An arginine projects from a strand of the target, with a phenylalanine and several aliphatic side chains close by, so a binder here meets a positive charge in largely hydrophobic surroundings. The target is an excisionase family DNA binding domain-containing protein from Bacteroidales, possibly just one domain of it, and the binder is a nanobody. All structures and binding effects described here are inferred by computation, and none has been observed.

Target sequence: MMNRCRNFMEIIPERLYSVSEAARLLDVHRCTIYTYISLSERPLPFIRLLQSDRLSFQGTDLIAFKSAGLPKKGRKRK

Starting nanobody: QVQLVESGGGLVQAGGSLRLSCAASGITGIIIEMAWYRQDPGKQRALVARILRGGSTKYDDSVKGRFTISRDNAKNTVHLQMNSLKPEDTAVYYCNAFLYDDLKTYWGQGTQVTVSS

Predicted complex (target, then binder):
Amino acid sequence: MMNRCRNFMEIIPERLYSVSEAARLLDVHRCTIYTYISLSERPLPFIRLLQSDRLSFQGTDLIAFKSAGLPKKGRKRK
Amino acid sequence: QVQLVESGGGLVQAGGSLRLSCAASGITGIIIEMAWYRQDPGKQRALVARILRGGSTKYDDSVKGRFTISRDNAKNTVHLQMNSLKPEDTAVYYCNAFLYDDLKTYWGQGTQVTVSS
């Protein structure tokens, strides 16, 4: 069991991350990132570059989103 | 097919107001973001204001306190209330929508706003 990937789990507040990087850092599928940006309540903040149609995410926003608890797909709590 | 149609542009004196409207048709899913951009001759389109599905807004610093963006999710429309207009606000204004289903943006044809002193 190799534990050398721990540095990929740290979110640097001032860095910009791609969709793929955000998905890995939050331990979710890439499709889940798109769900998060579409939420009516507490959407994941994103940066859109219209020239390239790319999305980026600030590390501070990823940290805040993760700290508030990731929305759970397919599960209802009571 | 997706279409965005702007209205409400025109000529107005400095200090006046205009209300731009944009109606999106052909929508089958969620519009993540609706926005207004402006374009000056020879330049790229620049964000003026945007509003997310849940109501969160962002404004360019030059329009804060003067412009208000709002959207009606049921009608797939976005509005830009432009108050205290300045000659520097003269531009073509474009509606933009970012759709969940295909992750693409769509543009209107643009509406001219001219502010005379």
């Amino acid at each position: 069991m190799m534990n050398r990937c721990r540095n990929f789990m740290e979110i640097i507040p001032e860095r910009l991350y791609s969709v793929s990087e955000a998905a890995r850092l939050l331990d979710v599928h890439r499709c889940t990132i798109y769900t998060y940006i579409s939420l009516s309540e507490r959407p994941l903040p994103f940066i859109r570059l219209l020239q390239s149609d790319r999305l980026s995410f600030q590390g501070t926003d990823l940290i805040a989103f993760k700290s508030a608890g990731l929305p759970k797909k397919g599960r209802k709590r009571k | 097919q997706v279409q965005l149609v702007e209205s409400g542009g025109g000529l107005v004196q400095a200090g006046g107001s205009l209300r731009l409207s944009c109606a999106a048709s052909g929508i089958t899913g969620i519009i993540i973001e609706m926005a207004w951009y402006r374009q000056d001759p020879g330049k790229q389109r620049a964000l003026v204001a945007r509003i997310l599905r849940g109501g969160s807004t962002k404004y360019d610093d030059s329009v804060k306190g003067r412009f208000t963006i709002s959207r009606d999710n049921a009608k797939n429309t976005v509005h830009l209330q432009m108050n205290s207009l300045k000659p520097e606000d003269t531009a073509v204004y474009y509606c933009n929508a970012f759709l969940y289903d295909d992750l693409k943006t769509y543009w209107g044809q643009g509406t001219q706003v001219t502010v005379s002193s």

Numbering runs sequentially along each chain and follows no antibody scheme. The arginine is target Arg48, and in the starting model it forms a salt bridge with binder Glu33, hydrogen bonds to Asn96, and has Phe98 and Thr105 against it. Binder Ile32, Leu52 and Phe98 gather around target Phe46. Tyr100 and Leu103 cover helical Tyr34, Arg53 reaches Ser38 and Ser40, and framework Tyr37 and Trp107 rest on target Leu50. This design is the current lead as we begin.

The first candidate is Tyr100Lys/Thr105Arg, both in CDR3, and the predicted effect is that binding gets much weaker. No reliable pose emerges, so we can reason only from the old contacts. Tyr100 lies on target Tyr34 and Ser38, and Thr105 on Arg48. Losing an aromatic ring and bringing a positive charge up to Arg48 could each do harm, but the two cannot be separated.

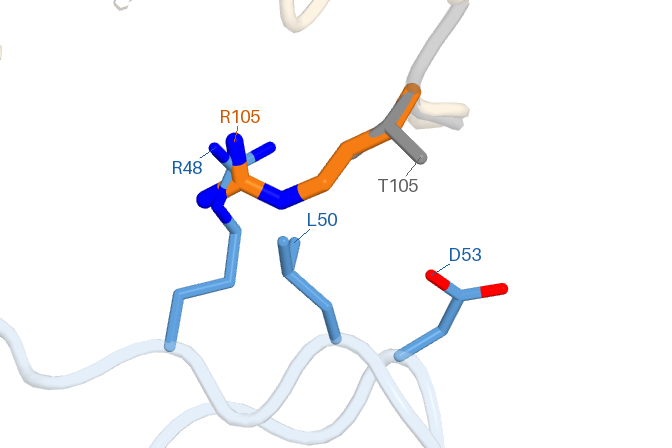
Thr105Arg laid onto the earlier design's pose near target Arg48, Leu50 and Asp53, with the old side chain gray, the new one orange and target residues blue. Here and below, any dashes link polar atoms that lie close in one sampled model; the text counts only contacts that most of the models share.

Lys58Arg, placed in CDR2 of the current lead, shifts predicted binding unfavorably. The lysine has no consistent contact in this model, and the arginine only grazes target Ile47. A guanidinium has little to offer an aliphatic side chain, though so faint a contact hardly explains the loss.

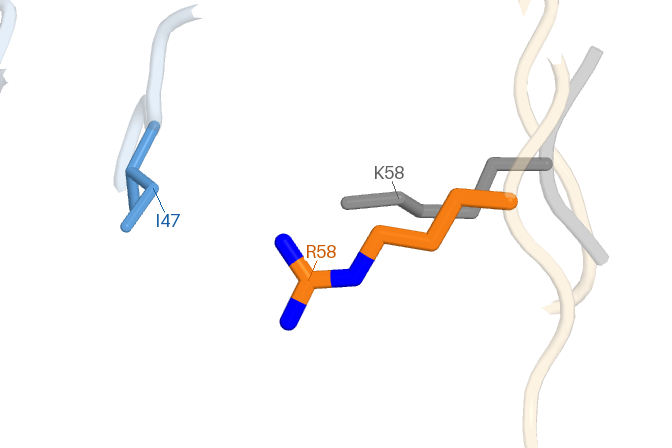
Lys58Arg beside target Ile47.

Asp101Ser, in CDR3, is predicted to give a better binder. Neither side chain holds a contact with the target, so the interface offers no direct explanation. Removing the charge may change how the loop settles, but that is conjecture. Ser101 is carried forward in the new lead.

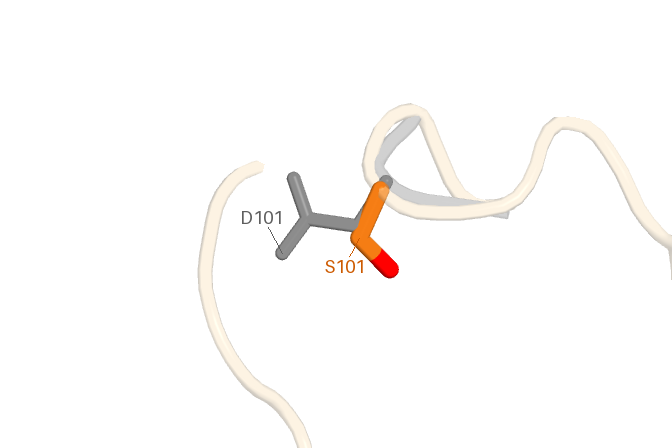
Asp101Ser, with no target residue near enough to draw.

Swapping in Arg53Tyr/Asn96Trp, in CDR2 and CDR3 respectively, is expected to leave a far weaker binder. In the current lead, Arg53 hydrogen bonds to the backbone of target Ser38, and Asn96 to Arg48. With large rings at both positions, the nanobody cannot be placed with confidence. Crowding or lost polar contacts could be responsible, at either site or both.

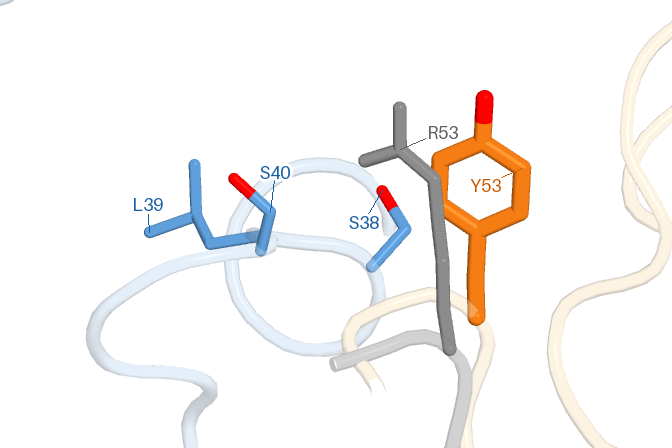
Arg53Tyr with target Ser38, Leu39 and Ser40.

With Ile32Leu engineered into CDR1, the target is predicted to find the nanobody a tighter partner. Leucine sits on the same target residues as isoleucine: Ile37, Ser38 and Phe46. The differences lie around it. Binder Arg50 gains a hydrogen bond to the Phe46 backbone, Leu52 reaches Pro45, and Arg53 bonds to the Leu39 backbone, while Phe98 comes away from Ile37. Moving the branch point one carbon outward seems to let CDR2 seat more closely on the target's loop. Leu32 joins the current lead.

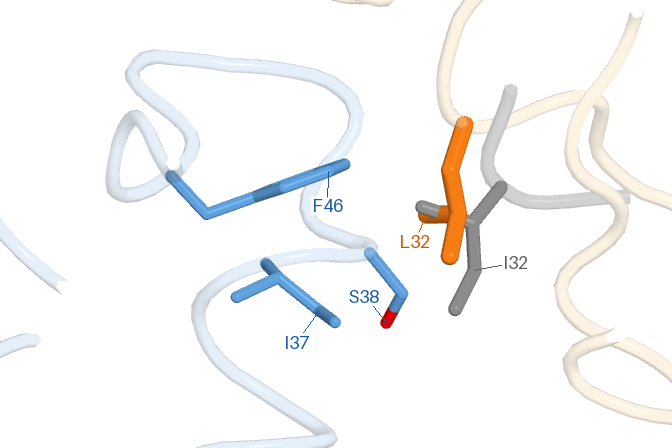
Ile32Leu among target Ile37, Ser38 and Phe46.

The predicted result of Ser56Asn/Thr105Ser is stronger binding. In CDR2, Ser56 only brushes target Pro45, whereas the longer asparagine lies against its ring. In CDR3, Thr105 has by now formed a hydrogen bond to Arg48, and serine gives this up for a glancing contact. The added packing is an attractive explanation, but neither replacement is tested alone, so the credit belongs to the pair. Both are carried forward.

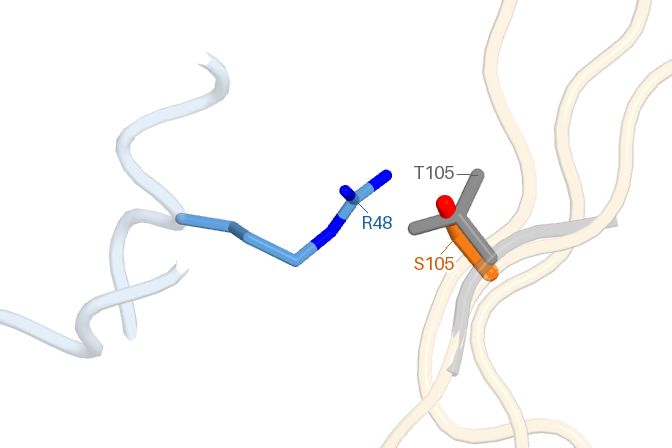
Thr105Ser next to target Arg48.

Asn96Tyr, in CDR3 of the current lead, leaves predicted binding about where it was. The hydrogen bond from position 96 to target Arg48 gives way to packing on Leu50. Binder Glu33 also loses its salt bridge to Arg48, while Ser105 picks up a hydrogen bond to it. Gains and losses apparently cancel, and there is evidently room here for a ring of this size. Asn96 stays.

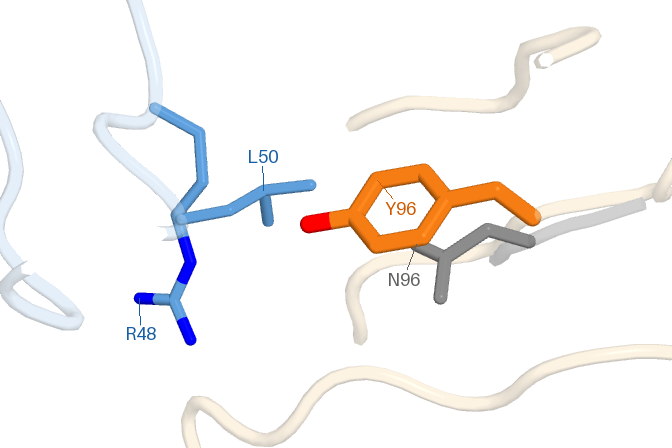
Asn96Tyr with target Arg48 and Leu50.

Tyr100Trp/Ser105Lys, both in CDR3, is modelled as a worse binder. Tryptophan keeps the tyrosine's contacts with target Tyr34 and Ser38 and extends to Ile37. Lysine lies along Arg48, which serine scarcely met, and hydrogen bonds to the Leu50 backbone, but this brings two positive charges close together. A framework hydrogen bond from binder Gln44 to target Gln51 also disappears. Repulsion would fit the earlier result with arginine at 105, although position 100 changes in both candidates too.

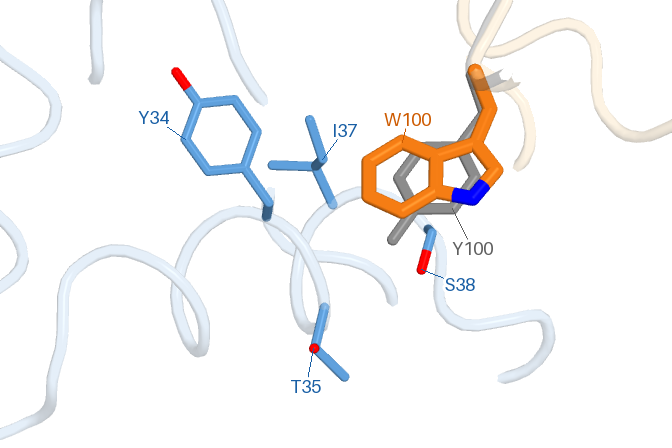
Tyr100Trp with target Tyr34, Thr35, Ile37 and Ser38.

Introducing Leu52Phe/Ser105Pro, in CDR2 and CDR3, is predicted to weaken the binder greatly. Phenylalanine covers target Pro45 and Phe46 as leucine does, proline is as marginal to Arg48 as serine, and the only contact lost is that of binder Asn56 with Pro45. That is little to account for so large a drop. The ring might displace its neighbor, or proline might distort the CDR3 backbone.

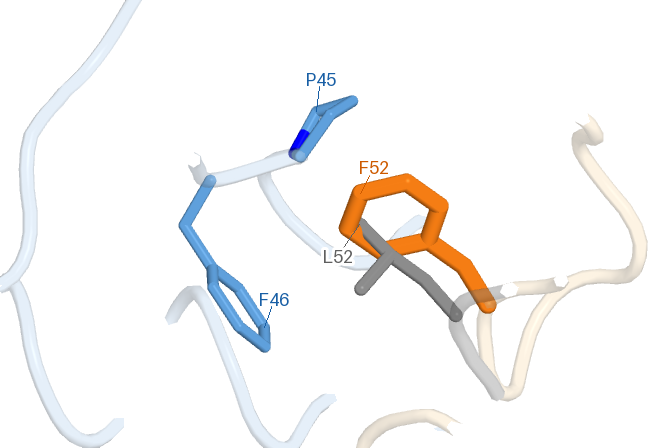
Leu52Phe against target Pro45 and Phe46.

If Leu103Met is built into CDR3, the target is expected to find an essentially unchanged partner. Both side chains rest on target Tyr34. They are hydrophobic and similar in size, and the ring seems indifferent to whether its neighbor is branched. The current lead keeps leucine.

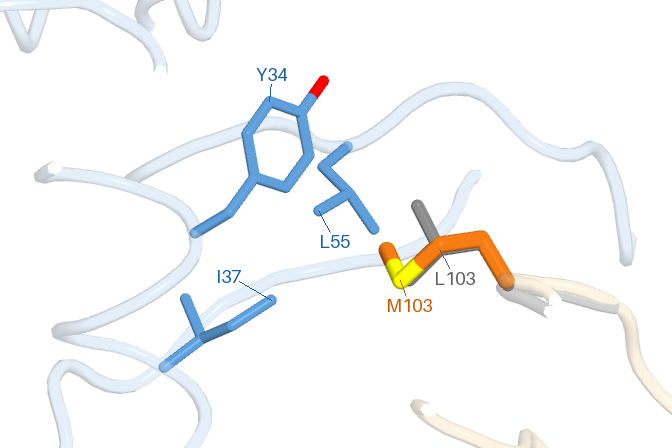
Leu103Met with target Tyr34, Ile37 and Leu55.

With Arg53Glu/Phe98Met, the computed effect is much weaker binding, and the model settles on no trustworthy pose. In CDR2 of the current lead, Arg53 hydrogen bonds to the backbone of target Ser38 and Leu39 and lies on Ser40. Glutamate cannot donate to backbone carbonyls as arginine can. In CDR3, Phe98 sits among Phe46, Arg48 and Leu55, where a flexible methionine would lack the flat aromatic face. Either loss could matter.

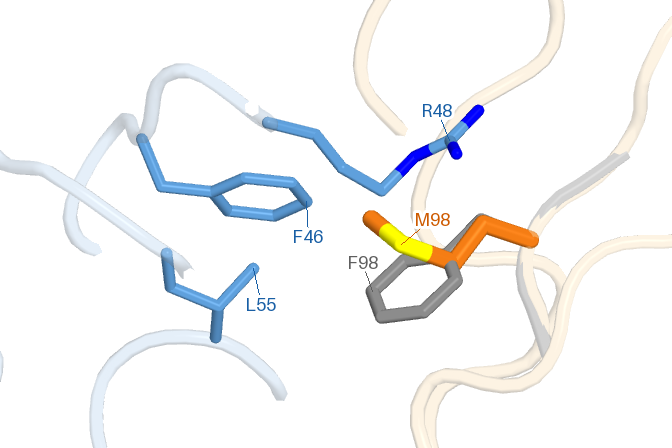
Phe98Met laid onto the earlier design's pose, with target Phe46, Arg48 and Leu55.

Placing Asn96Asp in CDR3 leaves computed binding much as it was. The hydrogen bond to target Arg48 becomes a salt bridge, and binder Ser105 also bonds to that arginine. One might expect a gain, but Glu33 already supplies a countercharge, and a second carboxylate may only repay the cost of shedding its water. The replacement is not kept.

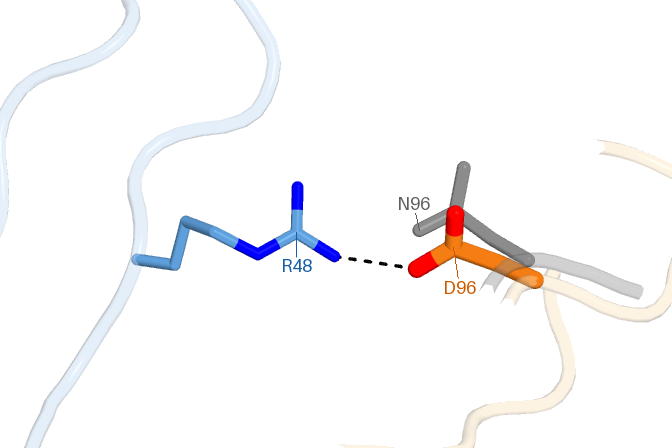
Asn96Asp facing target Arg48.

Asn96Glu, at the same CDR3 position, is predicted to be a neutral change for binding. The longer acid also turns the hydrogen bond with target Arg48 into a salt bridge, and Ser105 again gains its bond, while binder Glu33 slips off Phe46. Amide, acid and phenol thus fare alike here, which suggests that no single interaction at 96 is decisive. Asparagine remains.

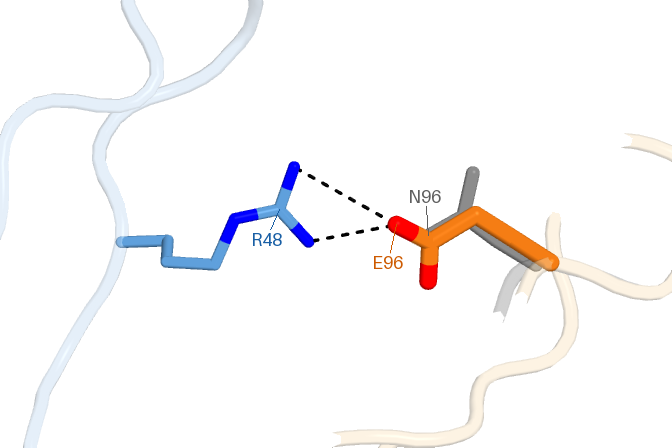
Asn96Glu facing target Arg48.

Swapping Ile30Val into CDR1 should leave an equally good binder, as modelled. Isoleucine just skims target Ser38, and the shorter valine makes no lasting contact. A touch this light at the rim seems to contribute little, and the current lead is unchanged.

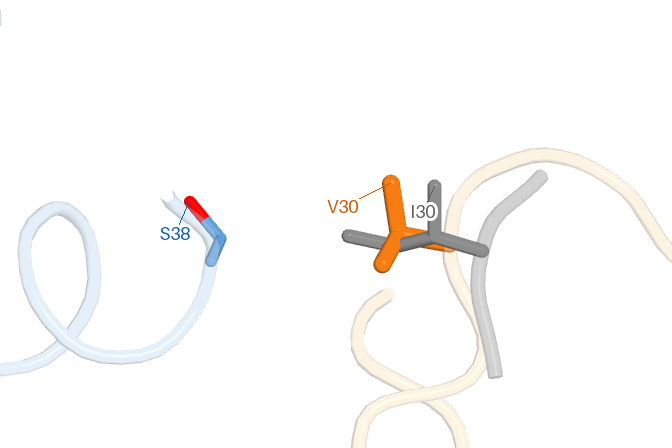
Ile30Val near target Ser38.

Given Arg53Ile/Leu103Met, the target is predicted to find the nanobody about as tight a partner as before. In CDR2, isoleucine abandons the arginine's backbone hydrogen bonds to target Ser38 and Leu39, along with its contact on Ser40, and leans on Pro43 instead. In CDR3, methionine stays on Tyr34 like leucine. Since Leu103Met is neutral alone, hydrophobic packing appears able to stand in for the polar contacts at 53. Losing the arginine is therefore unlikely to be the whole explanation for the candidates with tyrosine or glutamate there. Neither replacement is retained.

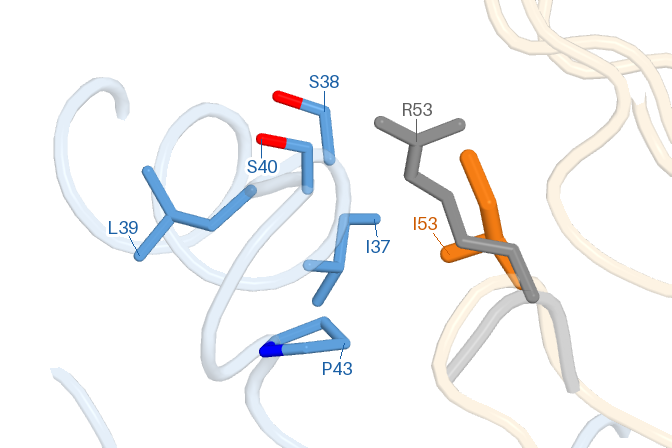
Arg53Ile with target Ile37, Ser38, Leu39, Ser40 and Pro43.

The expected consequence of Leu52Val, in CDR2, is far weaker binding. Valine still meets target Phe46 but no longer reaches Pro45, and binder Asn56 leaves Pro45 too. Farther off, framework Tyr37 and Trp107 both lose target Leu50, and new hydrogen bonds from Ser105 to target Asp53 do not compensate. Such distant effects from one missing carbon suggest that Leu52 helps set the angle of the whole nanobody.

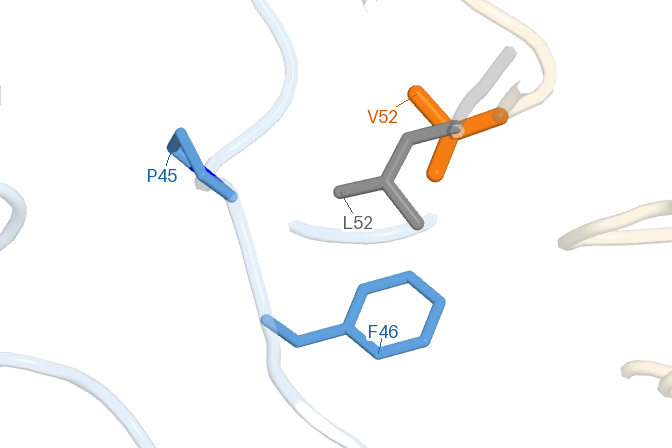
Leu52Val with target Pro45 and Phe46.

Thr28Ser, set into CDR1 of the current lead, does not appreciably move predicted binding. Neither residue engages the target consistently, so trimming a methyl group has little to disturb. Threonine stays.

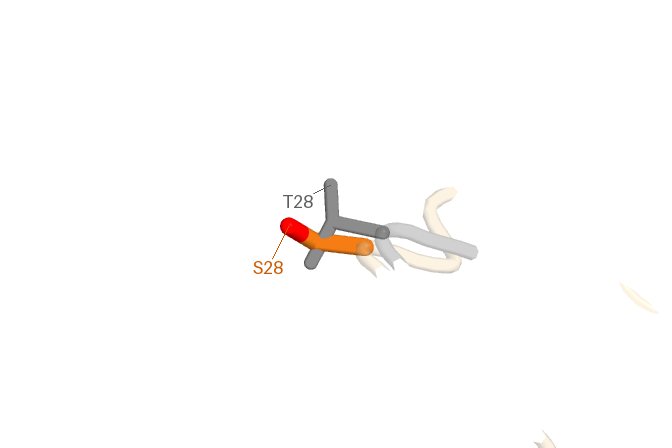
Thr28Ser, with no target residue close enough to draw.

Arg50Met, in CDR2, is predicted to give a worse binder. The arginine hydrogen bonds to the backbone of target Phe46, while methionine has no side-chain donor and makes only slight contact with that residue. Nothing takes the bond's place, in contrast to isoleucine at 53, and this probably accounts for the loss. Arg50 is kept.

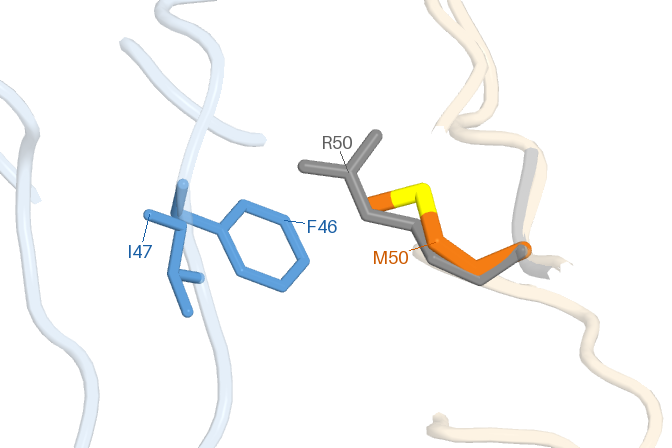
Arg50Met with target Phe46 and Ile47.

The best design overall carries Ile32Leu/Ser56Asn/Asp101Ser/Thr105Ser. It is predicted to bind far better than the starting nanobody, and its interface is modelled with confidence.

Final nanobody: QVQLVESGGGLVQAGGSLRLSCAASGITGIILEMAWYRQDPGKQRALVARILRGGNTKYDDSVKGRFTISRDNAKNTVHLQMNSLKPEDTAVYYCNAFLYSDLKSYWGQGTQVTVSS

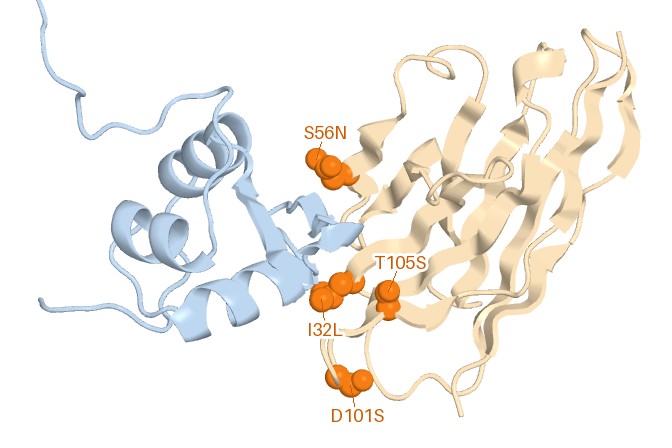
The final complex, with the target pale blue, the binder pale orange and the side chains that differ from the start shown as orange spheres.

The predictions favor a close hydrophobic fit around target Pro45 and Phe46. That means leucine at binder positions 32 and 52, with Phe98 spanning Phe46, Arg48 and Leu55, although Phe98 is never varied alone. Beside this core they favor Arg50 as a donor to the Phe46 backbone, and the pairing of Asn56 on Pro45 with a small serine at 105. Serine is also preferred to aspartate at 101, for reasons the contacts do not reveal.

In the final model, Glu33 and Asn96 attend to target Arg48, and extra negative charge at 96 brings no predicted gain. Tyr100 and Leu103 cover Tyr34, Lys58 lies on Ile47, and the framework holds target Leu50 through Tyr37 and Trp107, and Gln51 through Gln44. Positions 28, 30 and 103 tolerate conservative replacements, 96 accepts an acid or tyrosine, and 53 can use either arginine on the loop backbone or isoleucine on Pro43.

The clearest things to avoid, by these predictions, are shortening Leu52, removing the donor at 50 and putting arginine at 58. Positive charge or proline at 105, lysine or tryptophan at 100, phenylalanine at 52, tyrosine or glutamate at 53, tryptophan at 96 and methionine at 98 also deserve caution, though each appears only in a disfavored pair.